# Tuning a minibinder against a Leuconostoc DUF1934 protein

The target is a DUF1934 domain-containing protein from Leuconostoc.

Target sequence: MPDTEKKIVMIRLKTTVKQNDDTETFEFNIGGELLIKQHAIFLRYTEIIADQSPTQVLFKFEKDAVRLHRVGDSTTKLTFALAQRLPAYYQTPAGQMQLMTDTKMMTVDVDLTQTQGTLALSYQLYAHDTIVGEYDIQLQFADKSSKLN

Starting binder: YKNFSSQALFDIAFKAAERAHEYREKGIEDWKEKIAEFLEDKGLAPRTLRYVLKAAALFYAAAYGGTITDDDIERIYRLVLEAMQ

Here is the predicted structure of the unmutated complex.
Amino acid sequence: MPDTEKKIVMIRLKTTVKQNDDTETFEFNIGGELLIKQHAIFLRYTEIIADQSPTQVLFKFEKDAVRLHRVGDSTTKLTFALAQRLPAYYQTPAGQMQLMTDTKMMTVDVDLTQTQGTLALSYQLYAHDTIVGEYDIQLQFADKSSKLN
Amino acid sequence: YKNFSSQALFDIAFKAAERAHEYREKGIEDWKEKIAEFLEDKGLAPRTLRYVLKAAALFYAAAYGGTITDDDIERIYRLVLEAMQ
């Protein structure tokens, strides 16, 4: 049997962004792939933004951490682990900026037998001592034949 | 208008900050107009545009130590809205 198993999934992503007292919520559904490896589970999909190269998005689910890698015109690497402030990197052709994540809540529930899962994640993003964003992510995926709510 | 993930909005804001830095380093006086040109075709609703501009100002200060003022933000905001009409 191959070391990597691939499944086609539907992904529902609800993102809440908070700035000052303003809150914005965005939802979208997108097709993607679930990749199952011996020590990690990967979820990948592509984002399309007008007048930009497509952005490849990869979530890596580890035992105690979630990693987010976005690659397009720029590269972003974020790591989320509960109760930890961790380095994050933002790389562009013009340079690199090091950020920090501060994960306030993270719950991951994956059922490989049914090919479905959820990620609930709340974090703050810092540049030095300055908060540059506060985010709540609710992600669901399921086999393409399943209905997502 | 388009729906965006928070990470996509973050990416747009950071790219706006980076472009503002490059224009200002090169002495380009109409940098605000060029930032508006960058933003006008992204499909940003007015509230989302305002968030992106404020986030860009925070990134700009953190990354480059400079200032994008509230007056700069308001001017860019109005330019984008005019272009979208």

All structures and effects on binding described here are computed predictions, not laboratory measurements.

## The binder's opening loop and first two helices

How does Asp41→Glu, in the binder's second helix, affect the favourability of binding?

Prediction: It is essentially unaffected, so the starting binder remains the current lead. The longer side chain keeps its negative charge, and neither version can be placed reliably on the target.

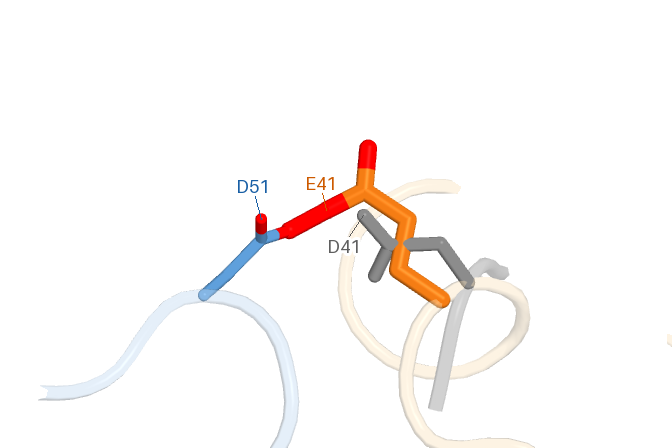
Asp41→Glu with target Asp51, showing the old side chain in gray, the new one in orange and the target in blue. In every panel, a dashed line is a polar contact in that particular model; only those that persist from model to model count as bonds in the text.

Is the candidate with Phe4→Gly a worse binder than the current lead?

Prediction: Yes, it binds worse. Glycine strips an aromatic ring from the opening loop, but with both poses uncertain, contacts cannot explain the decline.

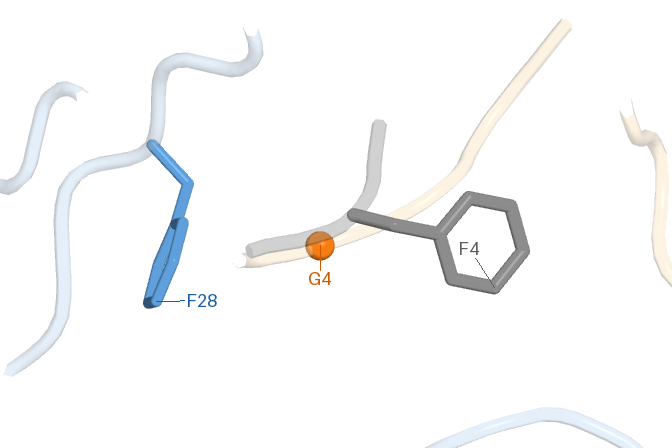
Phe4→Gly with target Phe28.

What does Ser6→Ala, in the first helix, do to recognition of the target?

Prediction: Recognition improves, and this candidate becomes the current lead. A credible pose emerges, with Ala6 resting against target strand residues Thr15 and Phe26. Alanine favours helices and has no hydroxyl to bury, and either property may help.

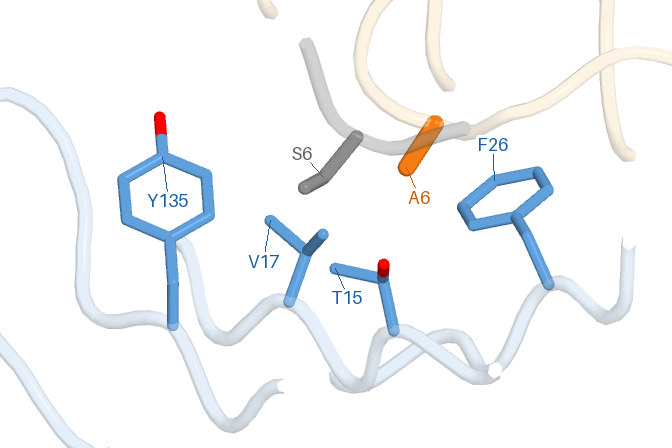
Ser6→Ala with target Thr15, Val17, Phe26 and Tyr135.

Does Phe14→Tyr, further along that helix, change how favourable binding is?

Prediction: Favourability goes down. Phe14 lies against target Thr92, whereas the tyrosine version has no dependable pose. The added hydroxyl may be hard to accommodate.

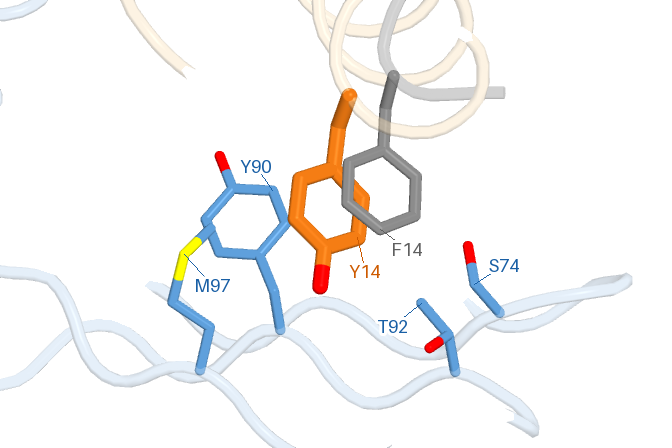
Phe14→Tyr with target Ser74, Tyr90, Thr92 and Met97.

Does Phe4→Tyr leave the binder worse off than the current lead?

Prediction: No, it binds far better and takes over as the current lead. Phe4 only grazes the target, while Tyr4 sits against target Ile49 and hydrogen-bonds to the backbone of Ala50, plausibly anchoring the opening loop. Binder Asn3, Glu18 and Lys42 also gain contacts.

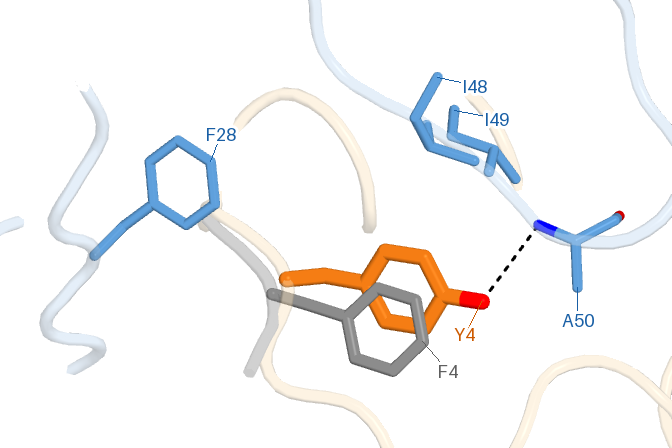
Phe4→Tyr with target Phe28, Ile48, Ile49 and Ala50.

How do Phe14→Val and Glu22→Tyr, both in the first helix, affect recognition?

Prediction: It looks essentially the same, and neither mutation is kept. Phe14 now nestles among target Tyr90, Thr92 and Met97, whereas valine merely brushes Thr92. Tyr22 loses glutamate's faint contact with target Ala94. A ring at position 14 appears dispensable, at least in this pairing.

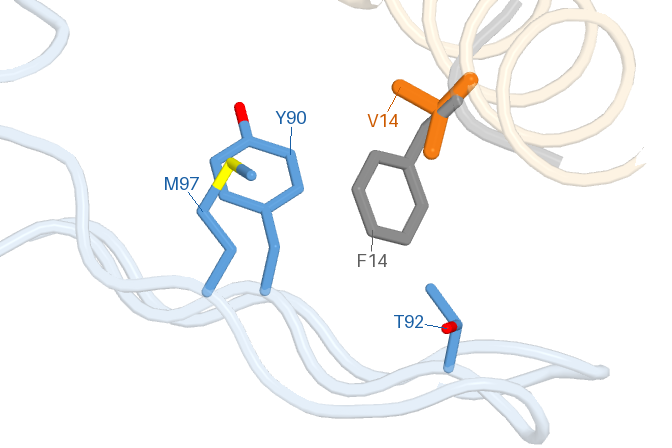
Phe14→Val with target Tyr90, Thr92 and Met97.

## The binder's loops

What happens to the favourability of binding with Leu44→Phe, between the second and third helices?

Prediction: It drops sharply. Neither side chain steadily touches the target, yet binder Tyr4 and Lys42 both lose their hydrogen bonds to the target's Ala50 backbone. The bulkier ring may act indirectly, shifting how the binder sits.

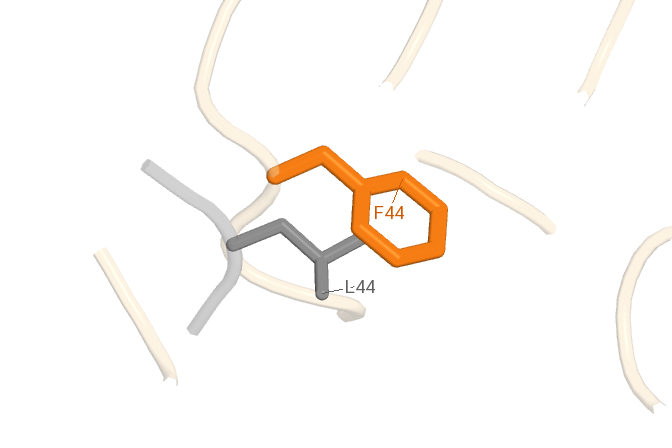
Leu44→Phe, with no target residue close enough to draw.

Is binding weaker than the current lead's after Ser5→Glu in the opening loop?

Prediction: Yes, far weaker. Ser5 touches target Phe28 and hydrogen-bonds to Glu47. Glutamate reaches target Leu13 and forms a salt bridge with Arg70, but brings its negative charge close to Glu47, and binder Tyr4 loses its hydrogen bond. These costs probably outweigh the new bridge.

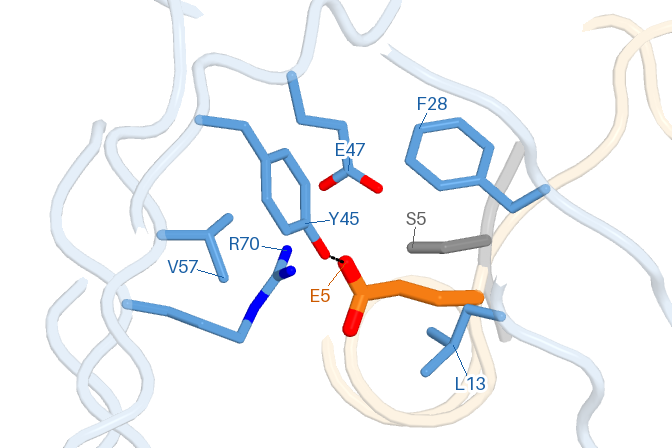
Ser5→Glu with target Leu13, Phe28, Glu47 and Arg70.

## Around the second and third helices

How well is the target recognised after Arg47→Phe and Ala55→Asn in the third helix?

Prediction: About as well as before, so the current lead stays. Phe47 still leans on target Glu24 but lacks arginine's salt bridge. Asn55 hydrogen-bonds to target Gln19, which alanine scarcely reaches. Loss and gain may cancel, though neither mutation is tested alone.

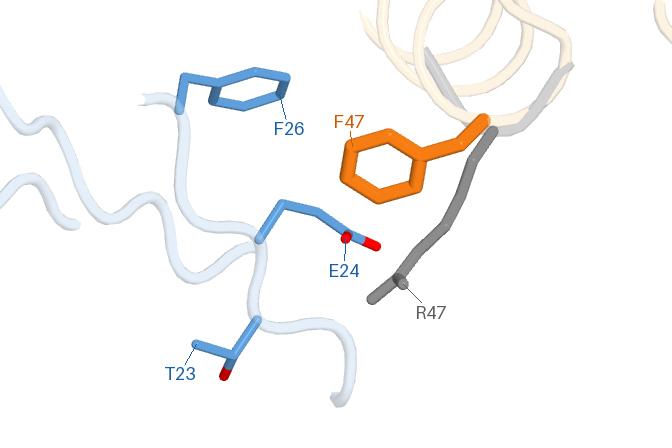
Arg47→Phe with target Thr23, Glu24 and Phe26.

How do Phe38→Asn and Asp41→Leu, in the second helix, affect binding energetics?

Prediction: Binding becomes less favourable. Phe38 skims target Gln52 and Asp41 sits near the like-charged target Asp51, while neither replacement holds a contact. Any relief from repulsion may be outweighed by binder Lys42 losing its hydrogen bonds to target Ala50 and Gln52.

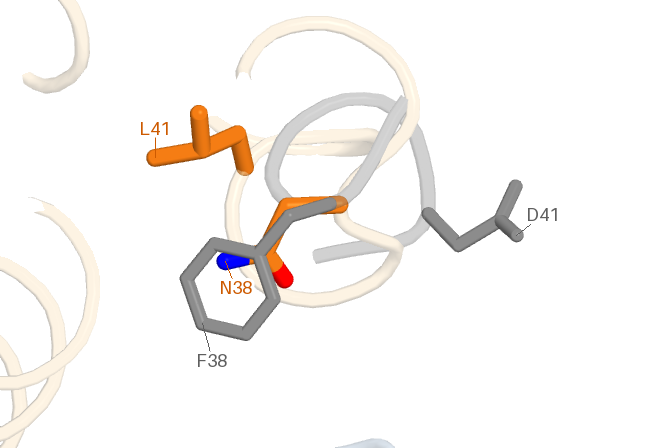
Phe38→Asn and Asp41→Leu, with the old binder laid onto the new pose and no target residue close enough to draw.

Does neighbouring Lys42→Asn make a poorer binder than the current lead?

Prediction: Yes, it binds worse. Lysine lies along a target loop, hydrogen-bonding to the Ala50 backbone and to Gln52. Asparagine makes only glancing contact with target Ile49 and Ala50, and is probably too short to replace those bonds.

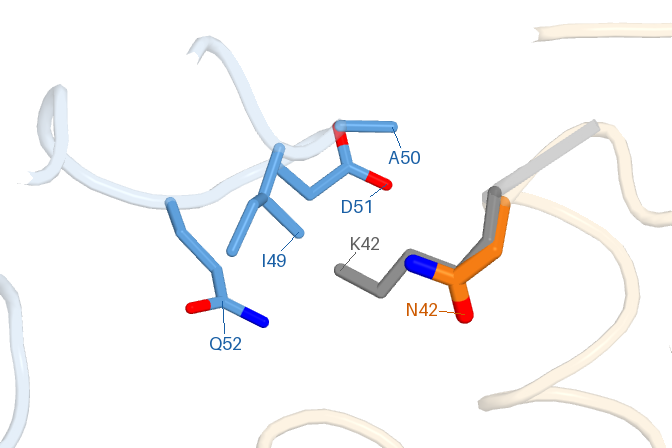
Lys42→Asn with target Ile49, Ala50, Asp51 and Gln52.

What is the effect on recognition of Ser5→Ala together with Tyr51→Trp in the third helix?

Prediction: Recognition suffers badly. Ala5 still touches target Phe28 but gives up serine's hydrogen bond to Glu47. Trp51 keeps tyrosine's contacts with target Val17 and Phe26 while trading Gln19 for Glu24. Binder Tyr4 also loses its hydrogen bond. Either mutation, or both, could be responsible.

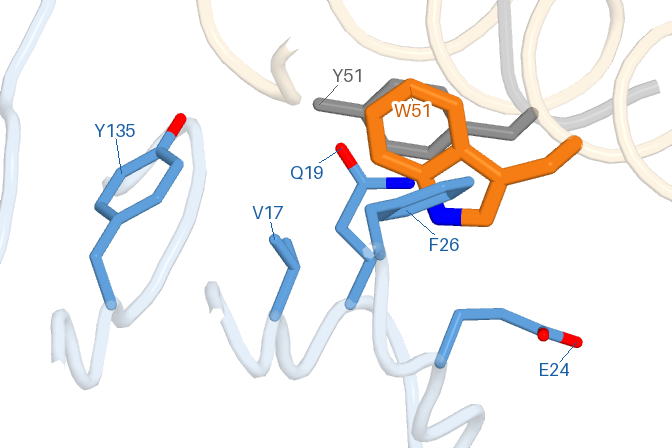
Tyr51→Trp with target Val17, Gln19, Glu24 and Phe26.

## The face formed by the first and third helices

How does favourability respond to Phe14→Tyr combined with Arg47→Leu?

Prediction: It falls steeply. Tyr14 retains target Tyr90 and Met97 but loses Thr92, and Leu47 touches target Glu24 without the salt bridge. The earlier setback with Tyr14 suggests that it contributes, and the missing charge may add to the cost.

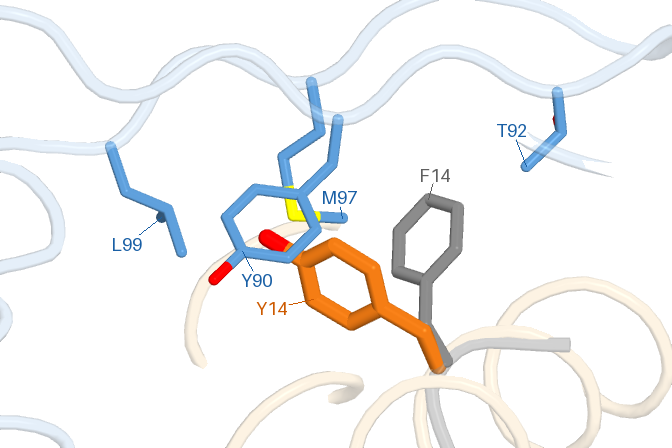
Phe14→Tyr with target Tyr90, Thr92, Met97 and Leu99.

Does the candidate with Asp11→Met, in the first helix, bind less well than the current lead?

Prediction: Yes, it binds worse. A salt bridge to target Arg70 gives way to packing against Ser74 and Tyr90, and binder Lys15 loses its own bridge to target Asp73. Nonpolar contact seems a poor substitute for charge pairing here.

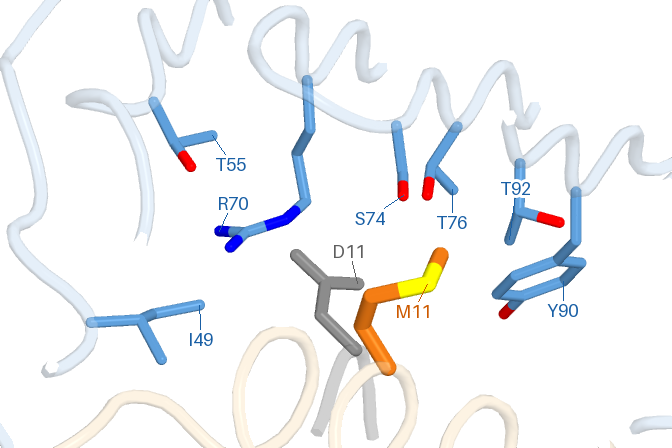
Asp11→Met with target Arg70, Ser74 and Tyr90.

What do Phe14→Met and the third-helix mutation Phe59→Leu mean for recognition?

Prediction: It improves, and both mutations enter the current lead. Met14 keeps target Tyr90 and Met97 while releasing Thr92, and binder position 59 moves from target Met97 to Val132. Slimmer, flexible side chains may fit this hydrophobic patch better, but the opening loop's contacts also rearrange, and neither mutation can be credited alone.

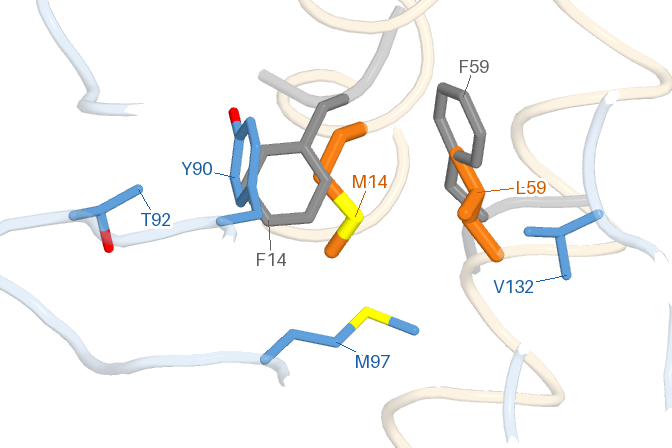
Phe14→Met and Phe59→Leu with target Tyr90, Thr92, Met97 and Val132.

Does Leu59→Ile alter the favourability of binding?

Prediction: It is about the same, so leucine stays. Isoleucine keeps target Val132 and adds Met97, with no evident benefit. This site seems to accept either branching pattern.

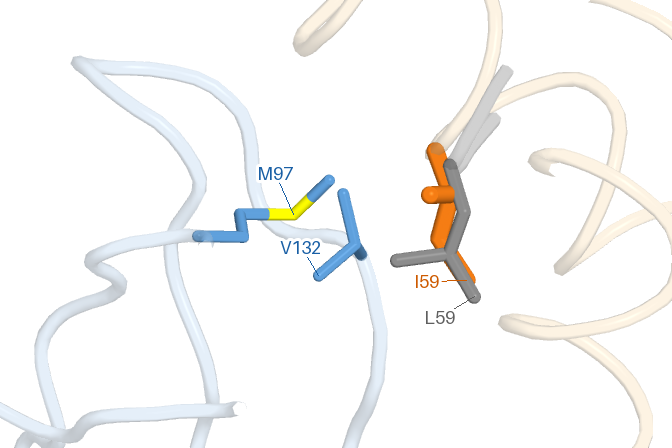
Leu59→Ile with target Met97 and Val132.

Is the binder weaker than the current lead after Asp11→Ile?

Prediction: Yes, it binds worse. Isoleucine meets target Ile49 and Tyr90 but forfeits the Arg70 salt bridge. As with methionine here, binder Tyr4 also loses its hydrogen bond. Both results suggest that aspartate's charge helps hold the interface in place.

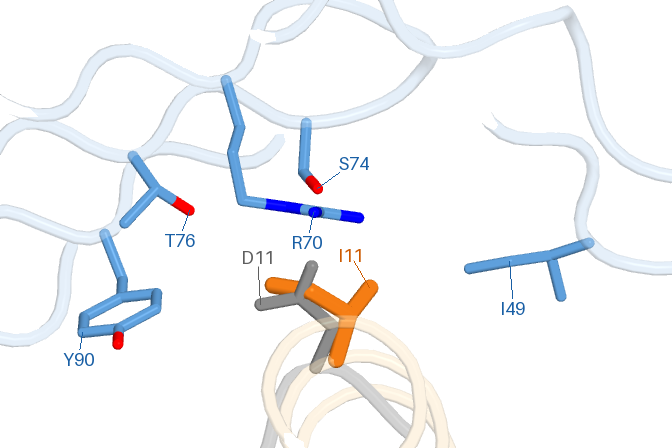
Asp11→Ile with target Ile49, Arg70 and Tyr90.

How does Lys15→Val, in the first helix, influence recognition?

Prediction: It looks essentially unchanged, and lysine is retained. The salt bridge to target Asp73 disappears, and valine only brushes target Ser74 and Thr92. This bridge apparently matters less than the one made by binder Asp11.

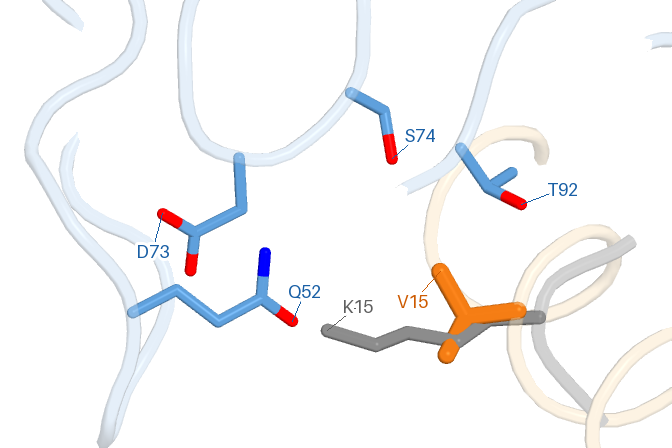
Lys15→Val with target Asp73, Ser74 and Thr92.

## The whole interface

The best design carries Phe4→Tyr, Ser6→Ala, Phe14→Met and Phe59→Leu. It is predicted to bind far better than the start, with a confidently modelled interface.

Final binder: YKNYSAQALFDIAMKAAERAHEYREKGIEDWKEKIAEFLEDKGLAPRTLRYVLKAAALLYAAAYGGTITDDDIERIYRLVLEAMQ

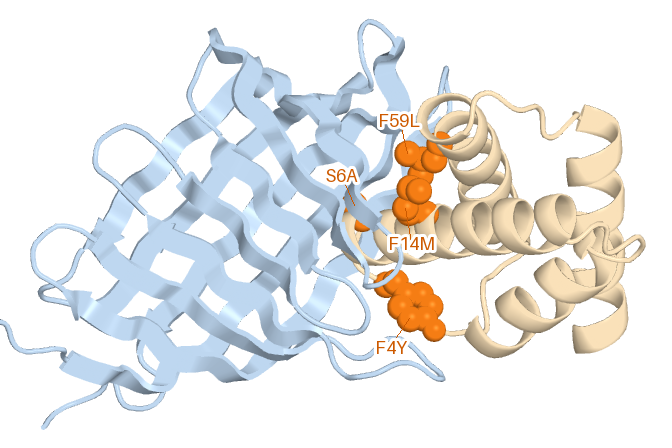
The final complex, with the target in pale blue, the binder in pale orange and side chains that differ from the start as orange spheres.

The predictions favour a binder that grips the target's Ile49–Gln52 loop with tyrosine at position 4 and a long hydrogen-bond donor, lysine, at 42. Nearby, they favour small residues: serine at 5 to bond with target Glu47, and alanine at 6 beside target Thr15. Position 11 does best as aspartate, paired with target Arg70.

Against target Tyr90, Met97 and Val132, the preferred combination is methionine at binder position 14 with leucine or isoleucine at 59. Binder Arg47 and Tyr51 cover the target strands around Glu24 and Gln19, although their individual importance is untested.

The predictions argue against glycine at binder position 4, glutamate at 5, hydrophobic replacements at 11, tyrosine at 14 and the shorter asparagine at 42. They also disfavour phenylalanine at 44, even though that residue makes no steady contact with the target.